A tyrosine on an exposed loop marks this site, with hydrophobic strand residues beside it and arginines around it. The target is an MmcQ/YjbR family DNA-binding protein from unclassified Acidobacteriota, possibly just one domain of it.

Target sequence: MSPRNRVTFDTVREIGRQLPGVEAGTAYGSPMLRVNGRIFTGIAVNRQAEPDSLMVYVADFEQRDMLLEEDPDTYYVKPHYERAPVVLVRLSRVTREALEDLVRGAHRIVSRMPPARGRARKPAARRPRSLGRGSTRRP

Starting minibinder, 70 residues: SDEEIRAELRQMLIQEMERYGYSESAQERALNMFDEAAERILEAGSEDPREDLMDVIDEIMEYLFFGGPD

Structure prediction before any mutation:
Amino acid sequence: MSPRNRVTFDTVREIGRQLPGVEAGTAYGSPMLRVNGRIFTGIAVNRQAEPDSLMVYVADFEQRDMLLEEDPDTYYVKPHYERAPVVLVRLSRVTREALEDLVRGAHRIVSRMPPARGRARKPAARRPRSLGRGSTRRP
Amino acid sequence: SDEEIRAELRQMLIQEMERYGYSESAQERALNMFDEAAERILEAGSEDPREDLMDVIDEIMEYLFFGGPD
């Protein structure tokens, strides 16, 4: 018996290491991945999310609706997250294959956005702290 | 002027929060964060106030979505 079929955020990090420009870290007390200084996936922090839920960007609200309809035991949303094209993923339910597709898709989506102004352009040492609550240990 | 830049970017933050549907209380918190950061940055002196305040907006928008309280 293999107890190692469980998907965790370590699985997400492993997938991310294979993608260009990914920085793994923490933000707001939660593990997250960034590309071009922007979070593209991470363990959801807002208390509307269930424990061990992964927030993942999707291409649009239509893709989100299709995931919700296809597998509502795995994919869900809450009001806070409805404002952006993201979906919440129950890591206890998602298959590794589906997770790989989602993480690669989110990376592609966010990679095409303009880089985050502070994070992608310069190290934190130059600015006074402006404060966000978490950070990639950013300044 | 620095104050004109501050006012312009403050309005930009309001417009972004309204576009994403943030509540009045979340917007009030974000504006307090902006005002405190802007005051500190401008008092300390800034080589590029517009860029520094845009960075603040980016940090606040990230916080609201990924780290925000209920």

All structures and binding outcomes here are computed, not measured. The binder's third helix lies across the site, with its Glu62, Tyr63 and Phe66 against that tyrosine, the target's Tyr28. Each variant mutates the best binder so far, called the incumbent, and is compared with it.

## The end of the first helix

Is Tyr20Gln/Tyr22Asp harmful or helpful? Harmful, the prediction suggests. Both binder tyrosines pack against the target's Arg83. Gln20 keeps a backbone hydrogen bond to that arginine and Asp22 forms a salt bridge with it, but the packing disappears and the binder shifts. The new charge pair apparently cannot make up for the lost rings.

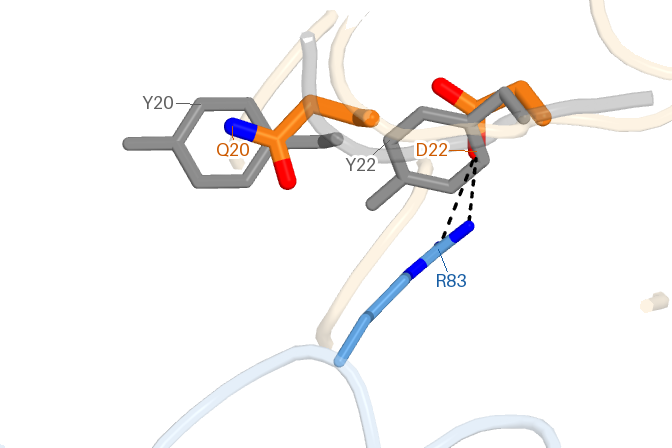
Tyr20Gln/Tyr22Asp beside the target's Arg83, with old side chains gray, new ones orange and target residues blue. Each close-up shows one of several predicted models, with close polar atoms joined by dashes; the description keeps to bonds found in a majority of the models.

## Beside the target's tyrosine

Following Tyr63Phe/Gly67Ala, how does the binder compare with the incumbent? It is predicted to bind worse. Phe63 still packs on the target's Tyr28 but loses the backbone hydrogen bond, while Ala67 adds packing where glycine hardly reached. The binder moves, and its Phe66 leaves the target's Tyr57. Either mutation could be responsible.

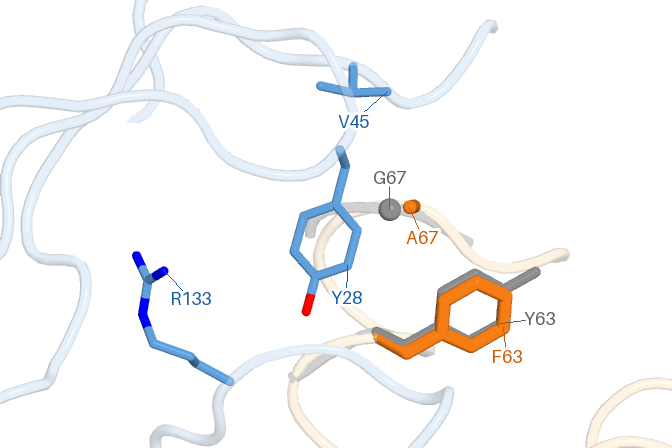
Tyr63Phe/Gly67Ala with the target's Tyr28 and Val45.

## Along the third helix

What happens to binding in the Met54Ile/Glu62Ala variant? It likely falls sharply, and no reliable complex emerges. In the incumbent, Met54 rests on the target's Arg117, while Glu62 hydrogen-bonds to the target's Tyr28, packs on Tyr28 and Ile39, and pairs with Arg34. Alanine has neither that reach nor that charge, though Ile54 may share the blame.

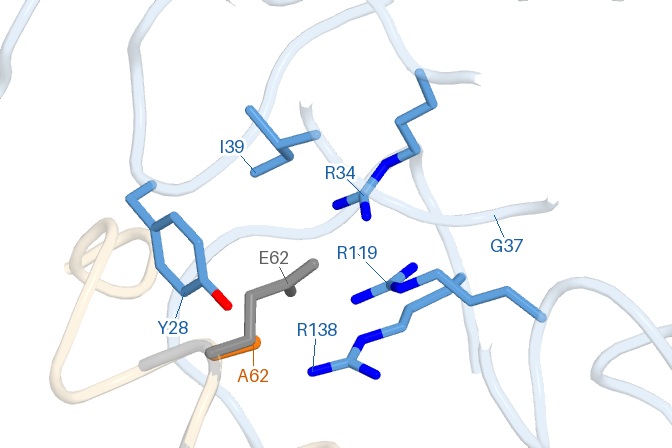
Glu62Ala laid onto the earlier pose, near the target's Tyr28, Arg34 and Ile39.

## Two aspartates

Does Asp52Leu/Asp58Glu strengthen or weaken the complex? It strengthens it, in the model. Binder position 52 makes no lasting contact before or after. Glu58 keeps the aspartate's salt bridge to the target's Arg38, and now also packs on Ala116 and Arg117 and hydrogen-bonds to the Arg117 backbone. As the pose adjusts, the binder's Asp55 pairs with Arg117 too.

Glutamate's extra methylene plausibly lets it span the target's strand and loop, although the mutations are not tested separately. Both carry forward in the new incumbent.

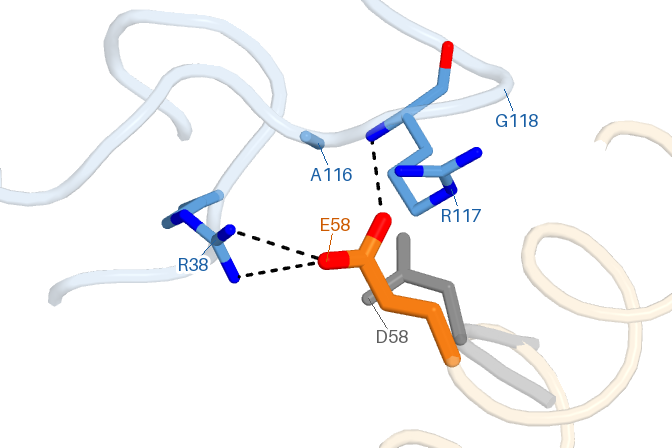
Asp58Glu with the target's Arg38, Ala116 and Arg117.

## Helix and tail

Is Met54Leu/Gly68Asn harmful or helpful? Helpful, by prediction. Leu54 packs on the target's Arg117 as methionine did. In the binder's tail, Gly68 only grazes the target's Asn46, whereas Asn68 makes a backbone hydrogen bond to it, and neighboring Pro69 gains a main-chain bond with the target's Arg47.

Asparagine is less flexible than glycine and may steady the tail, but leucine could contribute too. This variant becomes the incumbent, keeping both mutations.

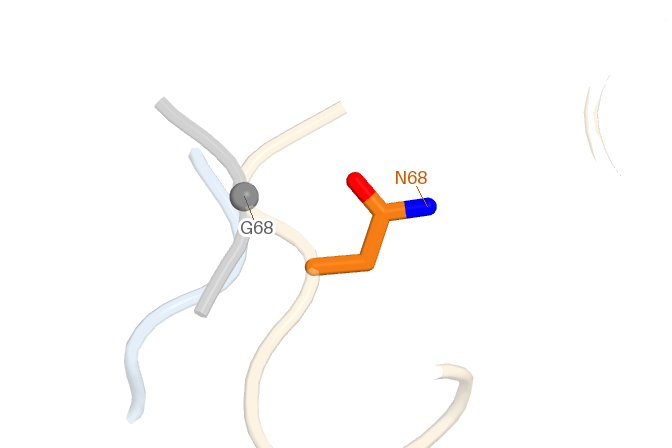
Gly68Asn, with no target residue close enough to be drawn.

## Two glutamates

Following Glu47Asn/Glu62Lys, how does the binder compare? It is expected to bind far worse, with no dependable pose. The binder's Glu47 sits in a loop without steady target contact. Its Glu62, however, now pairs with both Arg34 and Arg119 of the target, so lysine there probably turns attraction into repulsion.

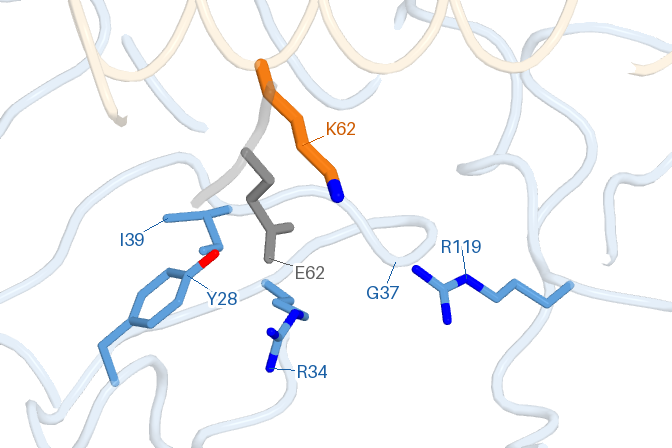
Glu62Lys near the target's Tyr28, Arg34 and Arg119.

## Two aromatic rings

What happens to binding with Tyr22Arg/Phe65Met? It likely stays put. Arg22 trades packing on the target's Arg83 for a hydrogen bond to the His80 backbone. Met65 keeps phenylalanine's backbone bond to the target's His80 and its packing on Tyr81 and Ala84, but loses Arg83 and Val86.

The binder resettles, and new contacts, including its Tyr20 against the target's Ala84, seem to offset the losses. The incumbent stays.

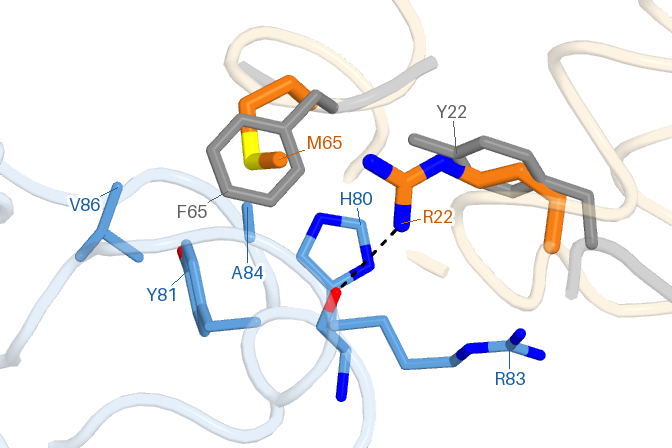
Tyr22Arg/Phe65Met with the target's His80, Tyr81, Arg83 and Ala84.

## Late in the third helix

Does Glu62Arg/Phe65Gln strengthen or weaken the complex? The prediction is a severe weakening, with no trustworthy placement. Arg62 brings positive charge to a spot flanked by target arginines. Gln65 puts a polar amide where the ring packed on the target's Tyr81, Arg83, Ala84 and Val86. Either could be costly.

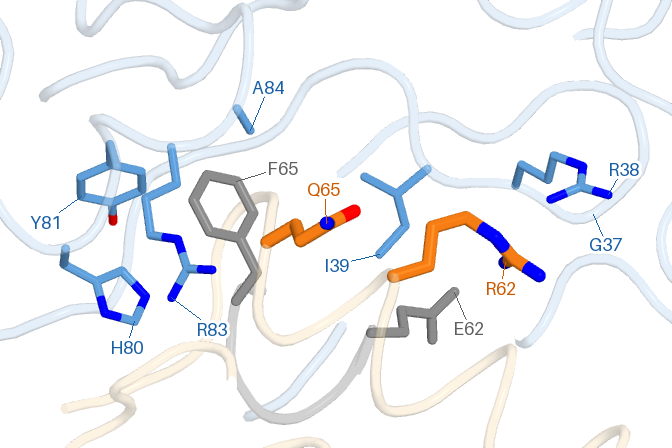
Glu62Arg/Phe65Gln near the target's Arg38, Ile39, Tyr81 and Arg83.

## A glutamate and a proline

Is Glu59Lys/Pro69Val harmful or helpful? Very harmful, apparently: the model cannot place the binder with confidence. The binder's Glu59 only brushes the target's Tyr28 and Gly118, while Pro69 packs on the target's Arg47 and bonds to its backbone. Valine may loosen the tail, and lysine adds positive charge near an arginine-rich target loop.

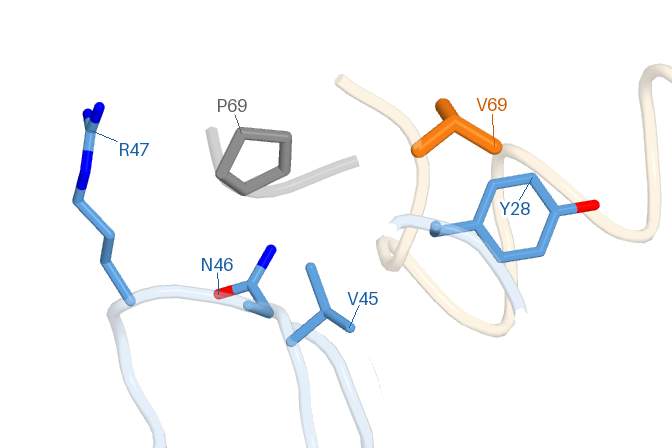
Pro69Val laid onto the earlier pose, near the target's Asn46 and Arg47.

## Neighboring helical turns

Following Asp55Glu/Glu59Lys, how does the binder fare against the incumbent? Far worse in predicted binding, without a convincing pose. The binder's Asp55 packs on the target's Arg117 and forms a salt bridge with it. Glutamate preserves that charge, so suspicion falls more on the reversal at 59, though the added length at 55 could also matter.

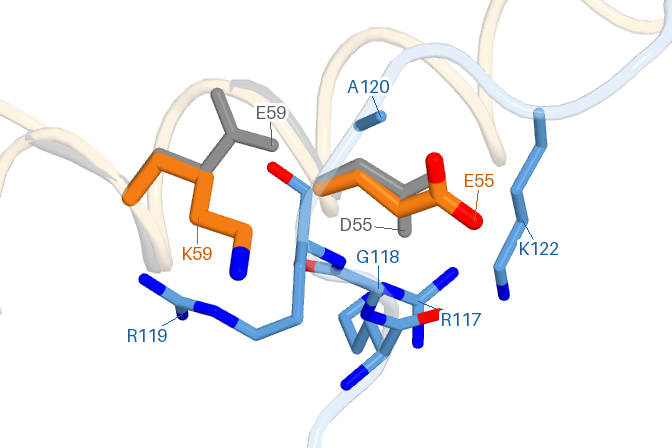
Asp55Glu/Glu59Lys laid onto the earlier pose, near the target's Arg117, Gly118 and Arg119.

## The middle of the interface

What happens to binding in the Glu58Asp/Glu62Tyr variant? It likely drops steeply. In a shifted pose, Asp58 scarcely reaches the target's Arg117, and Tyr62 just skims the target's Tyr28 and Arg38. The salt bridges and hydrogen bonds of both glutamates are gone. The starting binder pairs Asp58 with the target's Arg38, so losing even that suggests that Tyr62 unsettles its neighbors.

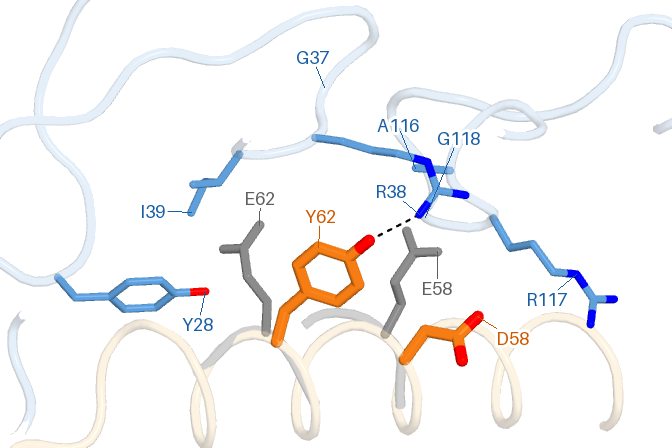
Glu58Asp/Glu62Tyr with the target's Tyr28, Arg38 and Arg117.

## Toward the C-terminus

Does Phe66Thr/Asp70Ala strengthen or weaken the complex? It weakens it greatly in the prediction, leaving the pose uncertain. The binder's Phe66 packs among the target's Tyr28, Ile39, Met55 and Tyr57, a hydrophobic patch that threonine is probably too small and polar to cover. Ala70 also removes the side-chain charge that paired with the target's Arg47, so the costs cannot be separated.

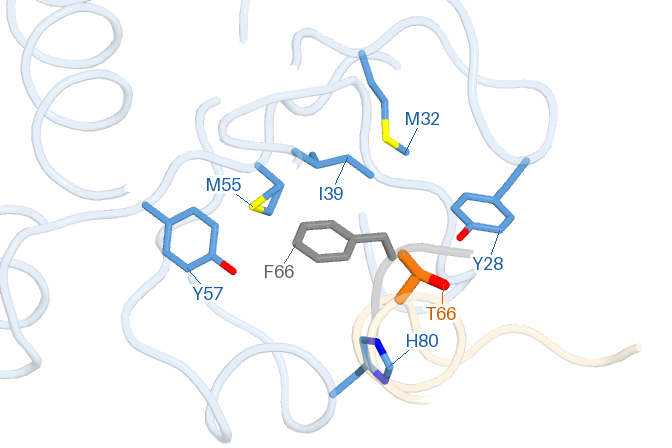
Phe66Thr laid onto the earlier pose, among the target's Tyr28, Ile39, Met55 and Tyr57.

## Loop and helix

Is Glu47His/Glu59Lys harmful or helpful? Strongly harmful, it seems, as no credible complex is predicted. The binder's Glu47 has no steady partner and its Glu59 is barely in contact, so direct contacts explain little. Yet Glu59Lys has now fared badly alongside three different mutations, which suggests longer-range repulsion from the target's arginines.

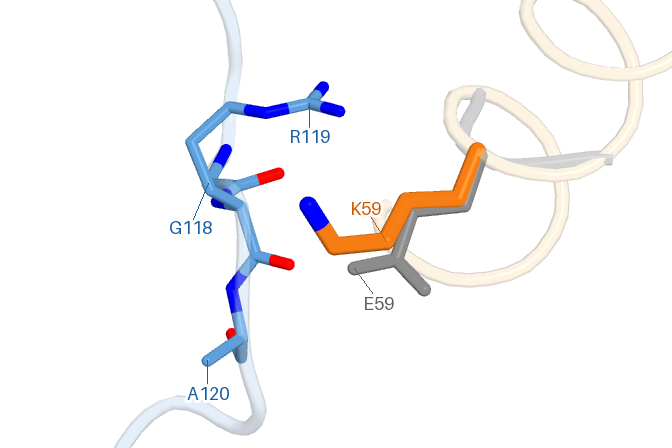
Glu59Lys laid onto the earlier pose, near the target's Gly118 and Arg119.

## Both ends of the helical contact

Following Leu54Met/Gly67Asn, how does the binder compare? Its modelled binding is far worse. Met54 still packs on the target's Arg117, and Asn67 presses on the target's Tyr28, which glycine hardly touched. The binder shifts, and its residues 20 to 22 lose their hold on the target's Arg83.

Earlier incumbents carry Met54, making Asn67 the likelier cause. Like Ala67, it adds a contact in a poorer design, perhaps by nudging the helix out of place.

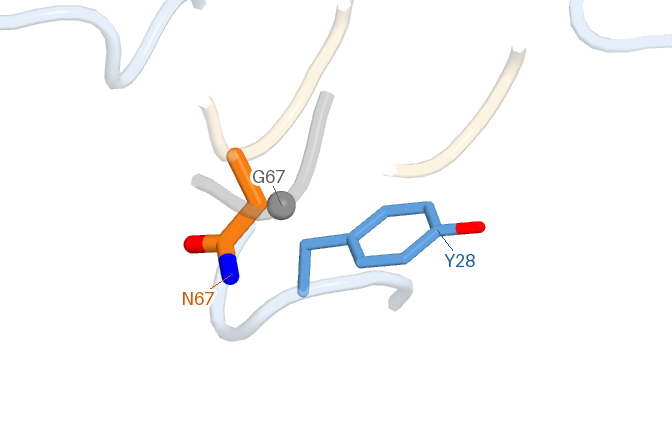
Gly67Asn beside the target's Tyr28, with the old binder laid onto the new pose.

## Aromatic substitutions

What happens to binding with Glu59Trp/Tyr63Phe? It likely plummets, and the binder finds no well-defined position. Trp59 replaces a peripheral negative charge with a bulky ring, while Phe63 strips the hydroxyl from a residue packed on the target's Tyr28. Both positions have changed in other poor variants, so neither can be singled out.

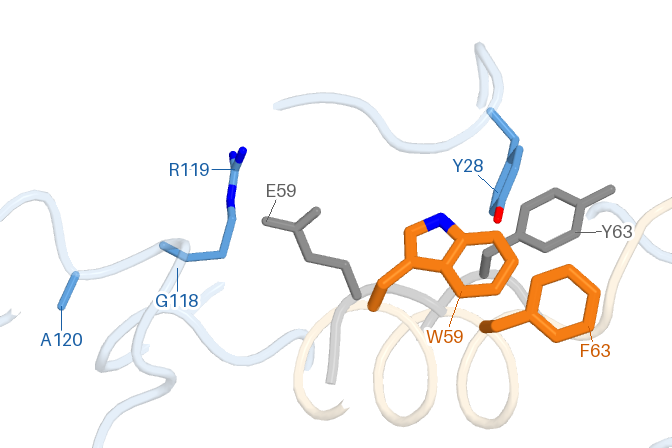
Glu59Trp/Tyr63Phe near the target's Tyr28, Gly118 and Arg119.

## A glycine and a leucine

Does Gly21Pro/Leu64Tyr strengthen or weaken the complex? It weakens it, as modelled. The binder's Gly21 makes a backbone hydrogen bond to the target's Arg83, but Pro21 merely grazes Pro79 and His80. Position 64 stays in faint contact with the target's His80.

The binder's Tyr20 and Tyr22 also leave Arg83, with Tyr22 moving onto His80. Proline's rigid backbone probably reshapes this binder loop.

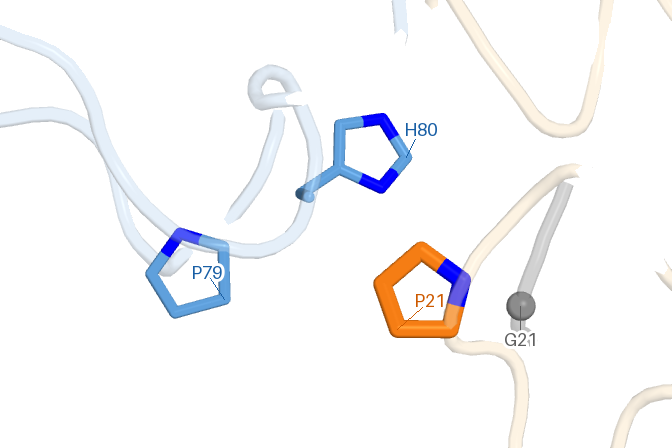
Gly21Pro near the target's Pro79 and His80.

## Positions 58 and 62

Is Glu58Asp/Glu62Leu harmful or helpful? Severely harmful, by prediction, with no secure pose. Asp58 gives up the length that reached the target's Ala116 and Arg117. Leu62 could offer packing, but cannot hydrogen-bond to the target's Tyr28 or pair with Arg34 and Arg119, so hydrophobicity alone seems insufficient here.

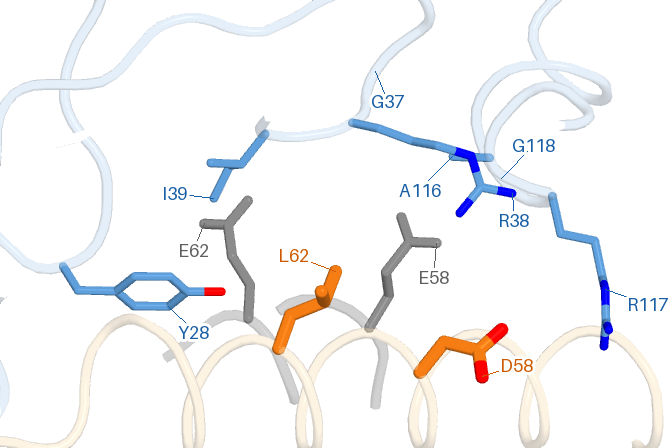
Glu58Asp/Glu62Leu near the target's Tyr28, Arg38 and Arg117.

## What the target wants

The best design overall carries Asp52Leu/Met54Leu/Asp58Glu/Gly68Asn. It is predicted to bind far better than the starting binder, with a confidently modelled interface.

Final sequence: SDEEIRAELRQMLIQEMERYGYSESAQERALNMFDEAAERILEAGSEDPRELLLDVIEEIMEYLFFGNPD

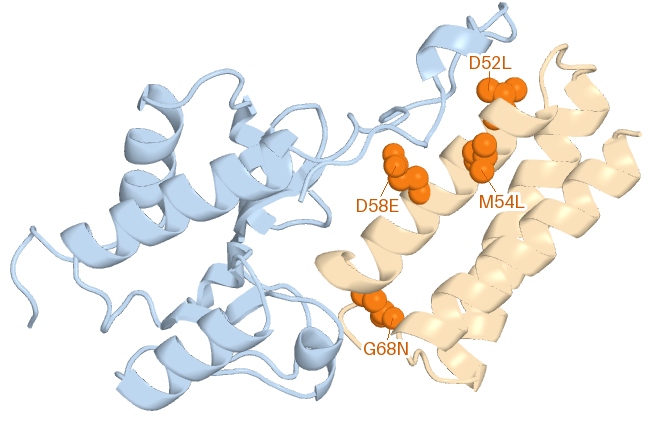
The final complex, with the target pale blue, the binder pale orange and side chains that differ from the start as orange spheres.

The predictions favor an acidic helical face against the target's arginines. On the binder, that means glutamate at 62 for the target's Tyr28, Arg34 and Arg119, glutamate at 58 to span Arg38 and Arg117, and aspartate at 55 for Arg117. Glutamate at 59 is favored too, despite little direct contact.

They also favor phenylalanine at binder position 66 on the target's hydrophobic patch, tyrosine at 63 against its Tyr28, and nonpolar side chains at 54 and 65. Methionine is tolerated at 65, at least alongside Arg22. At the edges, the binder's Tyr20, Gly21 and Tyr22 hold the target's Arg83, while Asn68, Pro69 and Asp70 hold the target's Asn46 and Arg47.

Because mutations come in pairs, these preferences are inferences. The predictions argue most consistently against replacing the binder's Glu62 or putting lysine at 59, and also against enlarging Gly67 or stiffening the loop with proline at 21.